# Tuning a nanobody against Roseomonas TonB

The target, TonB from the Gram-negative bacterium Roseomonas (possibly a single domain): MRIQGANPGADWMAAFRAWLDRNGYYPQMAAMAGEDGTATVRFTVLKNGRVQDLRLVSRSGSKWLDMGAQAMLRDKTLPPFPEGTRADSTEITLTIDYILIRR

The starting binder, a 123-residue nanobody: QVQLVESGGGLVQAGGSLRLSCAASGRTSSDIAMGWFRQAPGKERESVAAIDWLGGNIHYADSVKGRFTISRDNSKNTVYLQMNSLKPEDTAVYYCAAFDLEPGDGLRAVIYWGQGTQVTVSS

Predicted starting complex, target first:
């Protein structure tokens, strides 16, 4: 995963990355169809962790991966900004590489 | 590791039918999505059909919709592929597949393969 955007504080980016590690998933229908690829989503995070204006910016080639990238974030509460943070919101661009391992 | 054993391949005339079976055993052989991929000579392996553990989600490749039916019997840890109205273009090695979505990195999935069974459709 690549995360781009203004960082409201070093502690927040680490918390968000930890949140992604816990909440990221490979969409089952994509795996079943043998589909992989890279999806890019963009959204605004409010100080309280709410997500607004979520949209797909770059398609992966799989509708299941594209839907899953958005569903991972839709209606979720991300880590709130650290106490004392001056920004009220930040815009995040998240690039997700979905990797299918054939054993 | 999951062990996968395919059976049911063979030679059949165009318009005919075959039924493939794949028995799964080993760790996490229950509660796992399973399916079929195929590989024709000189081509990449492609998804054919897959079914989740409870049967609620099913995938078919566009080229086989309406002709192939996937099902499973969880009491036997076995998936079946009923292939009707077979065409010469269906000639391939058919691989049973099992899908592991818990590799510890949530953005990865692992496919385990059987050894494959040959399906040959003659004109």
């Amino acid at each position: 995963m690549r995360i781009q955007g203004a960082n409201p504080g070093a502690d927040w980016m680490a918390a968000f990355r930890a949140w992604l590690d816990r909440n990221g998933y490979y969409p089952q229908m994509a795996a079943m169809a043998g589909e992989d690829g890279t999806a890019t989503v963009r959204f605004t995070v409010l100080k309280n962790g709410r997500v607004q204006d979520l949209r797909l910016v770059s398609r992966s080639g799989s509708k299941w991966l594209d839907m899953g990238a958005q569903a991972m974030l839709r209606d979720k509460t991300l880590p709130p900004f650290p106490e004392g943070t001056r920004a009220d919101s930040t815009e995040i661009t998240l690039t997700i590489d979905y990797i299918l391992i054939r054993r | 590791q999951v062990q996968l054993v395919e059976s049911g391949g063979g030679l059949v005339q165009a318009g005919g039918s075959l039924r493939l079976s794949c028995a799964a055993s080993g760790r996490t052989s229950s509660d796992i999505a399973m399916g079929w991929f195929r590989q024709a000579p000189g081509k990449e392996r492609e998804s054919v059909a897959a079914i989740d553990w409870l049967g609620g989600n099913i995938h078919y490749a566009d080229s086989v919709k309406g002709r192939f039916t996937i099902s499973r019997d969880n009491s036997k840890n076995t998936v079946y592929l009923q292939m009707n109205s077979l065409k010469p273009e269906d000639t391939a090695v058919y691989y049973c597949a099992a899908f592991d979505l818990e590799p510890g990195d949530g953005l990865r999935a692992v496919i385990y393969w059987g050894q494959g069974t040959q399906v040959t459709v003659s004109s």

Numbering runs sequentially along each chain, not by an antibody scheme. Nothing was measured in a lab: structures and outcomes alike came from computer prediction.

The site had two parts. The binder's CDR3 paired backbone to backbone with the target strand at I99 and I101, continuing to R103, and reached the target loop at Y25 and Y26. Alongside, all three CDRs and some framework residues met the target helix spanning Q28 to A33. The starting binder was the first parent sequence, meaning the best design so far.

## Trial 1: G106→A/Y112→Q

Binder G106 made backbone hydrogen bonds with target Y25 and Y26, while binder Y112 rested on target R103. With both changes, predicted binding stayed put. A106 kept only the Y26 bond and Q112 scarcely reached R103, but binder E102 gained a salt bridge to that arginine. Gains and losses may have cancelled, and the parent sequence stayed.

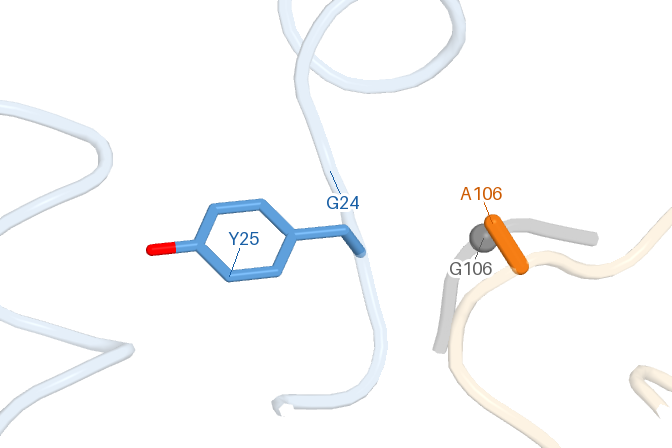
G106→A beside target G24 and Y25, with the old side chain gray, the new one orange and target residues blue. Here and below, any dashes link polar atoms that lie close in one sampled model; the text goes by what most predictions agree on, which may be fewer bonds.

## Trial 2: D52→E

Binder D52, in CDR2, only grazed target Q28 and M32. The computed verdict was reduced binding. E52 packed against Q28, but the binder lost contacts from N57 to target M29, L101 to target Q28 and G106 to target Y25. In this background, the longer side chain may have unsettled its neighbours.

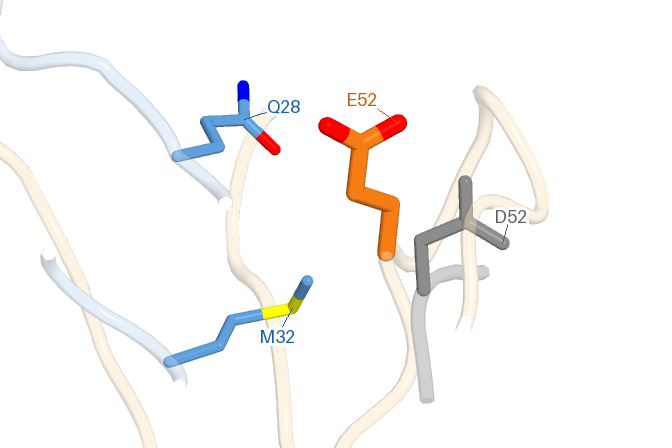
D52→E with target Q28 and M32.

## Trial 3: A50→K

Binder A50, also in CDR2, lay against target M32. With lysine there, the target was predicted to find the binder a far looser partner. No reliable binding arrangement emerged. A long, charged side chain probably could not fit where a methyl group had met the greasy methionine.

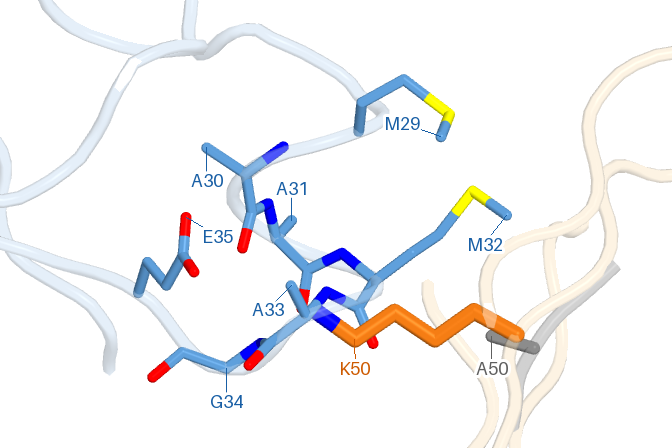
A50→K, overlaid on the parent's pose, with target M29 through E35.

## Trial 4: N57→D/I111→L

Binder N57 touched target M29. Binder I111 packed on target L100 and made backbone bonds with target I101 and R103. The edited binder was expected to bind much less strongly. D57 still touched M29, and L111 kept the backbone bonds but traded L100 for target R102. Either the added charge or the relocated side-chain branch could have been responsible.

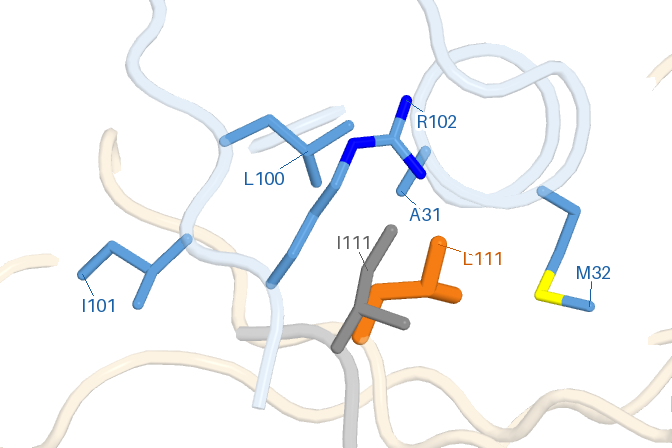
I111→L with target A31, M32, L100, I101 and R102.

## Trial 5: I111→F

This change replaced only binder I111, the residue against target L100. Put simply, it made the modelled binder stick far less tightly. The complex could not be placed with confidence, suggesting that a rigid ring was too bulky for this spot in the strand pairing.

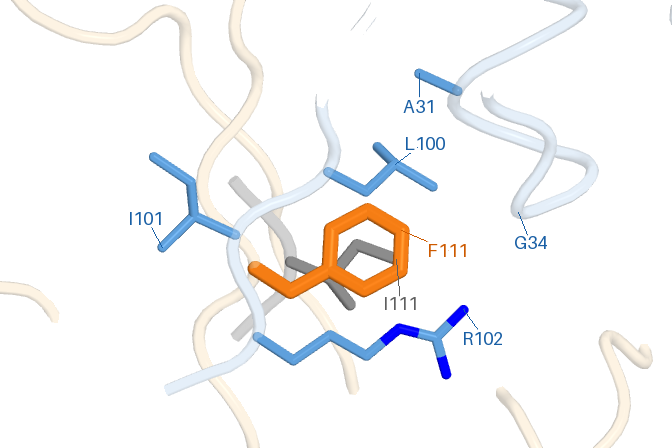
I111→F with target A31, G34, L100, I101 and R102.

## Trial 6: G106→A/Y112→W

The parent sequence still had G106 bonded to target Y25 and Y26, and Y112 on target R103. For this pair, the model expected binding to fall. A106 again kept only the Y26 bond, while W112 lay on R103. Since trial 1 shared the alanine, tryptophan appeared less suitable than glutamine at 112, although the contacts did not clearly show why.

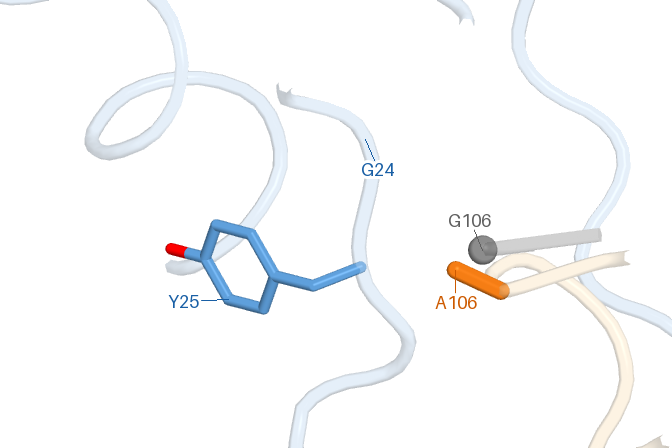
G106→A with target G24 and Y25.

## Trial 7: L107→I

Binder L107 sat among target M1, I96 and Y98, with a backbone bond to target I99. With isoleucine, predicted binding went down. I107 touched more of the target, adding G24, Y25, Y26 and a backbone bond to D97, but binder G106 lost both its hydrogen bonds. Branching close to the backbone may have shifted the loop at a cost the extra contacts could not repay.

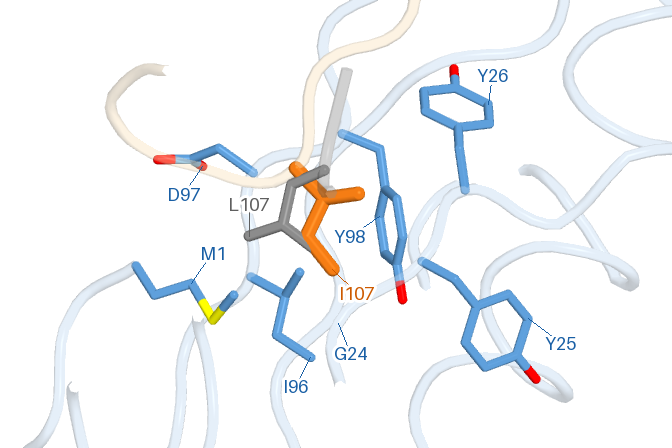
L107→I with target M1, G24, Y25, Y26, I96, D97 and Y98.

## Trial 8: F99→W

Binder F99, in CDR3, packed against target A31 and M32. The computed verdict was sharply reduced binding. The prediction gave no dependable pose, so the larger indole may simply have outgrown the space beside the helix.

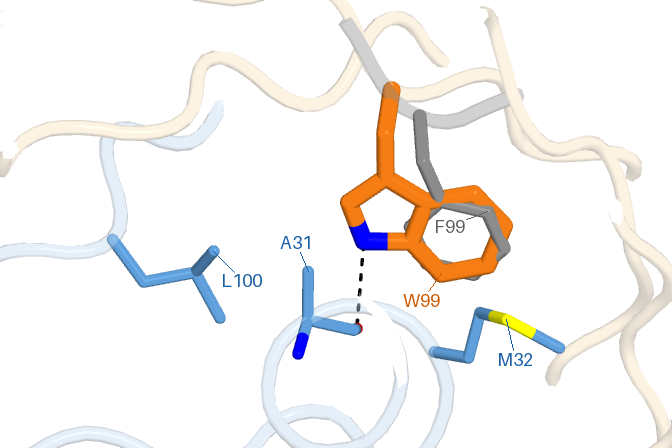
F99→W with target A31, M32 and L100.

## Trial 9: D52→N/F99→L

Binder D52 brushed target Q28 and M32, and binder F99 covered target A31 and M32. With both replaced, the binder was predicted to be a much looser partner. N52 only brushed Q28, while L99 kept both helix contacts. Leucine may have filled the space less well than a flat ring, but the lost charge at 52 could also have mattered.

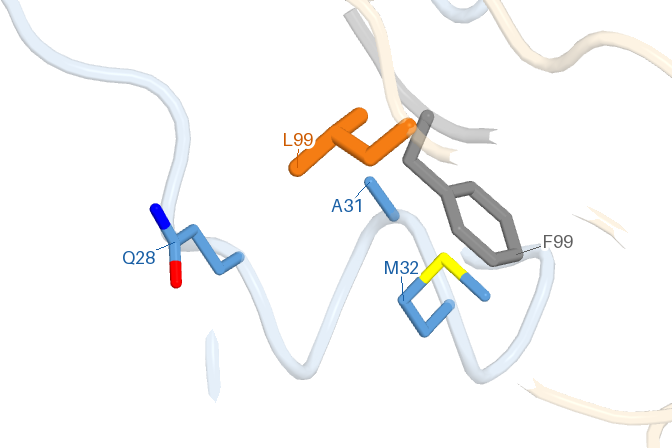
F99→L with target Q28, A31 and M32.

## Trial 10: G106→P/L107→F

Binder G106 bonded to the target's Y25 and Y26, and binder L107 lay among target M1, I96 and Y98. This variant was expected to bind about as strongly as the parent sequence. P106 kept the Y26 bond and touched target D21 and G24, while F107 added target G24 and M72. The hydrophobic patch seemed to have room for a ring, but the pair was not carried forward.

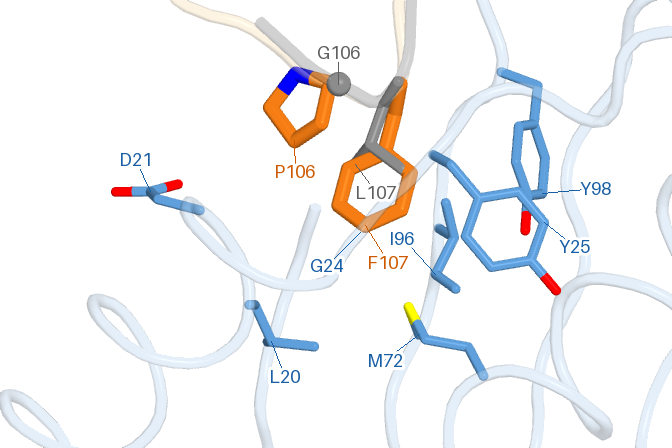
G106→P/L107→F with target L20, D21, G24, Y25, M72, I96 and Y98.

## Trial 11: A109→V

Binder A109 touched target Y26 and made backbone bonds with target I99 and I101. Valine made the modelled binder stick more tightly. V109 kept all of these and also reached target A31 and L100. It probably filled a gap between the target's helix and strand, and its branched shape suits strand geometry. This variant became the parent sequence.

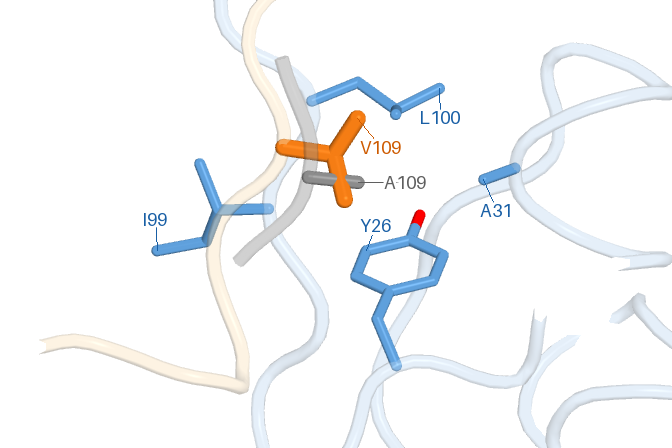
A109→V with target Y26, A31, I99 and L100.

## Trial 12: I32→S/N57→V

In the new parent sequence, binder I32 in CDR1 only skimmed target Q28, while binder N57 hydrogen-bonded to it. The model expected binding to fall steeply. No trustworthy pose remained. Valine cannot make asparagine's side-chain hydrogen bond and serine offers little packing surface, so both changes may have loosened the hold on Q28.

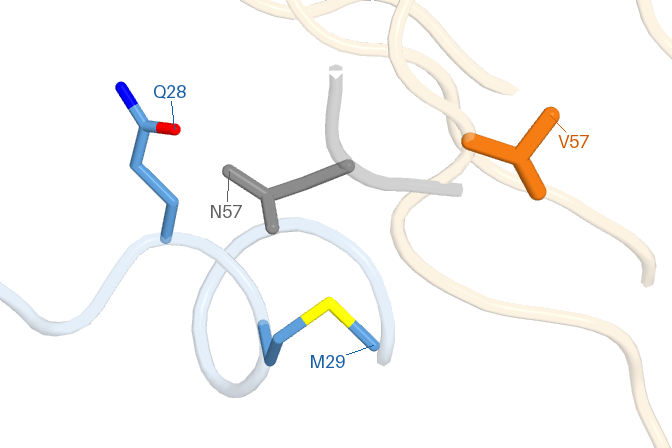
N57→V, overlaid on the parent's pose, with target Q28 and M29.

## Trial 13: I32→S

Here only binder I32, with its light touch on target Q28, was replaced. Predicted binding went down. S32 made no consistent target contact, suggesting that hydrophobic bulk was useful here. The drop was smaller than in trial 12, so N57→V had probably added to that loss.

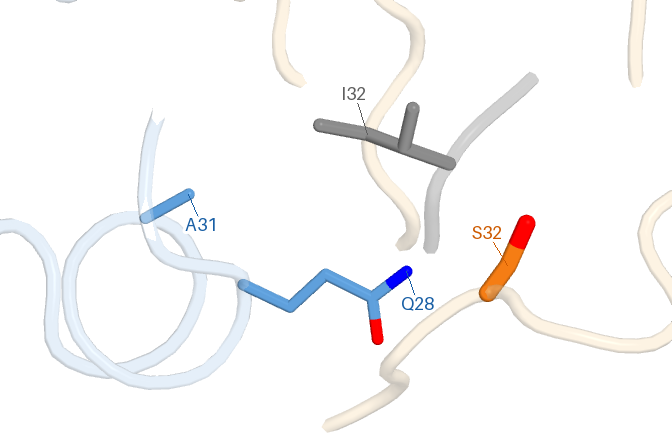
I32→S with target Q28 and A31.

## Trial 14: D52→E

Binder D52 still only grazed target Q28 and M32, but the parent sequence now carried V109. The computed verdict was improved binding. E52 packed on M32, whereas in trial 2 it had met Q28 and predicted binding had dropped. V109 may have settled the binder so that glutamate's extra methylene could reach the methionine. The change was kept.

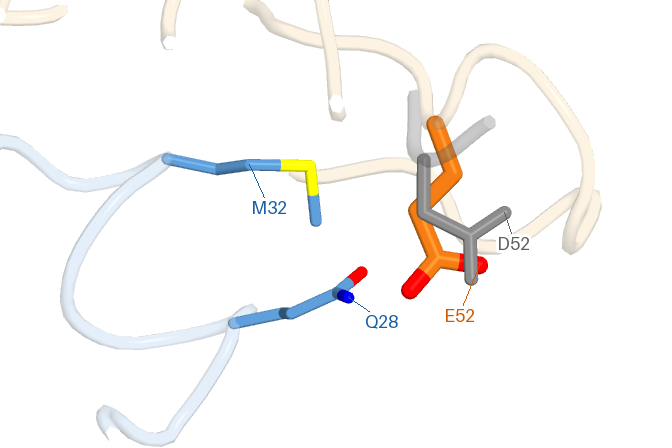
D52→E with target Q28 and M32.

## Trial 15: I111→R

Binder I111 now packed on target L100 and R102, with its backbone bonds to target I101 and R103 intact. Arginine was predicted to make the binder a far looser partner. R111 kept those contacts but brought a positive charge near R102, and binder F37 and S47 lost their hold around target M32 to G34. Repulsion probably contributed, though the leucine and phenylalanine variants suggested that shape mattered too.

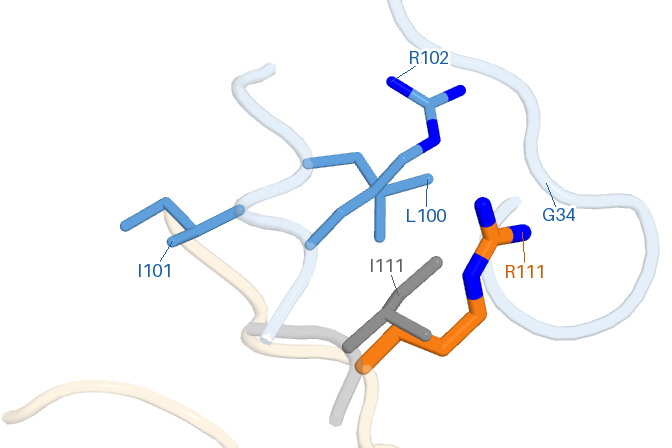
I111→R with target G34, L100, I101 and R102.

## Trial 16: V110→Y

Binder V110 lay against target I101 and R103. With tyrosine, the binder was expected to bind much less strongly. Y110 touched the same two residues, but binder I32 lost target Q28 and binder S47 lost its hydrogen bond to the backbone of target M32. The larger ring may have tilted the binder away from the helix.

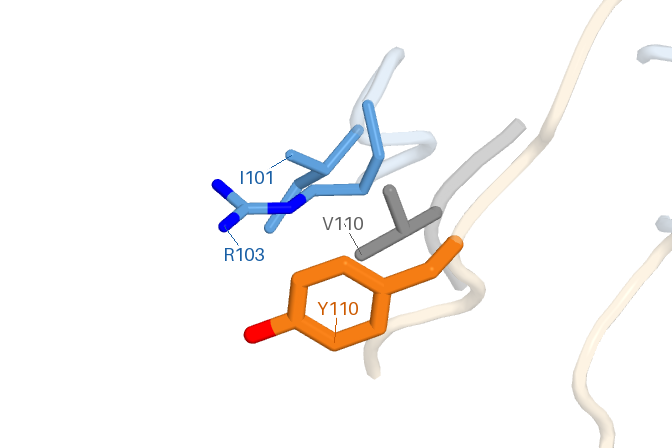
V110→Y with target I101 and R103.

## Trial 17: I32→F/L107→F

Binder I32 packed on target Q28, and binder L107 touched target M1, G24, Y25, I96 and Y98. Together, the two changes made the modelled binder stick more tightly. F32 covered target A31 as well as Q28. F107 gave up M1 and Y25, reached target M72 and kept its backbone bond with target I99. Both rings plausibly improved packing, but neither was tested alone. Both were kept.

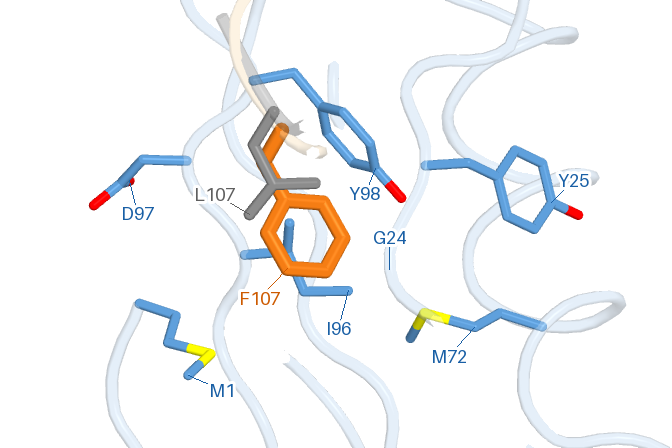
L107→F with target M1, G24, Y25, M72, I96, D97 and Y98.

## What this target wants from a binder

The best design carried I32→F/D52→E/L107→F/A109→V. It had a confidently modelled interface and far better predicted binding than the start.

Its sequence: QVQLVESGGGLVQAGGSLRLSCAASGRTSSDFAMGWFRQAPGKERESVAAIEWLGGNIHYADSVKGRFTISRDNSKNTVYLQMNSLKPEDTAVYYCAAFDLEPGDGFRVVIYWGQGTQVTVSS

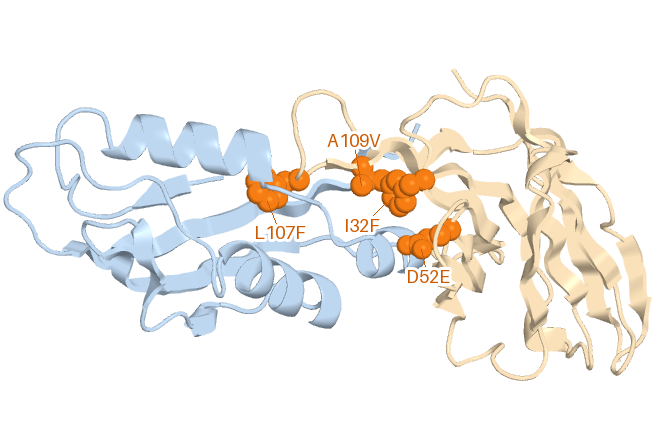
The final complex, with the target pale blue, the binder pale orange and the changed side chains as orange spheres.

The predictions favored a CDR3 that paired with the target backbone at I99, I101 and R103 through compact, branched hydrophobic residues. Binder V109 bridged target Y26, A31 and L100, V110 lay on target I101 and R103, and I111 met target L100. Binder position 107 accepted leucine or phenylalanine against target I96 and Y98, while 106 was comparatively forgiving.

On the target helix, the predictions favored surrounding M32 with a small binder A50, an aromatic F99 and, once V109 was present, E52. Near target Q28 and M29, they favored keeping binder N57 and having hydrophobic bulk at binder position 32.

They argued against lysine at binder position 50, tryptophan at 99 or 112, tyrosine at 110, isoleucine at 107, serine at 32 and every replacement tried at 111, including a positive charge beside target R102. Extra contacts alone did not ensure better predicted binding, and the effect of a change could reverse with the parent sequence.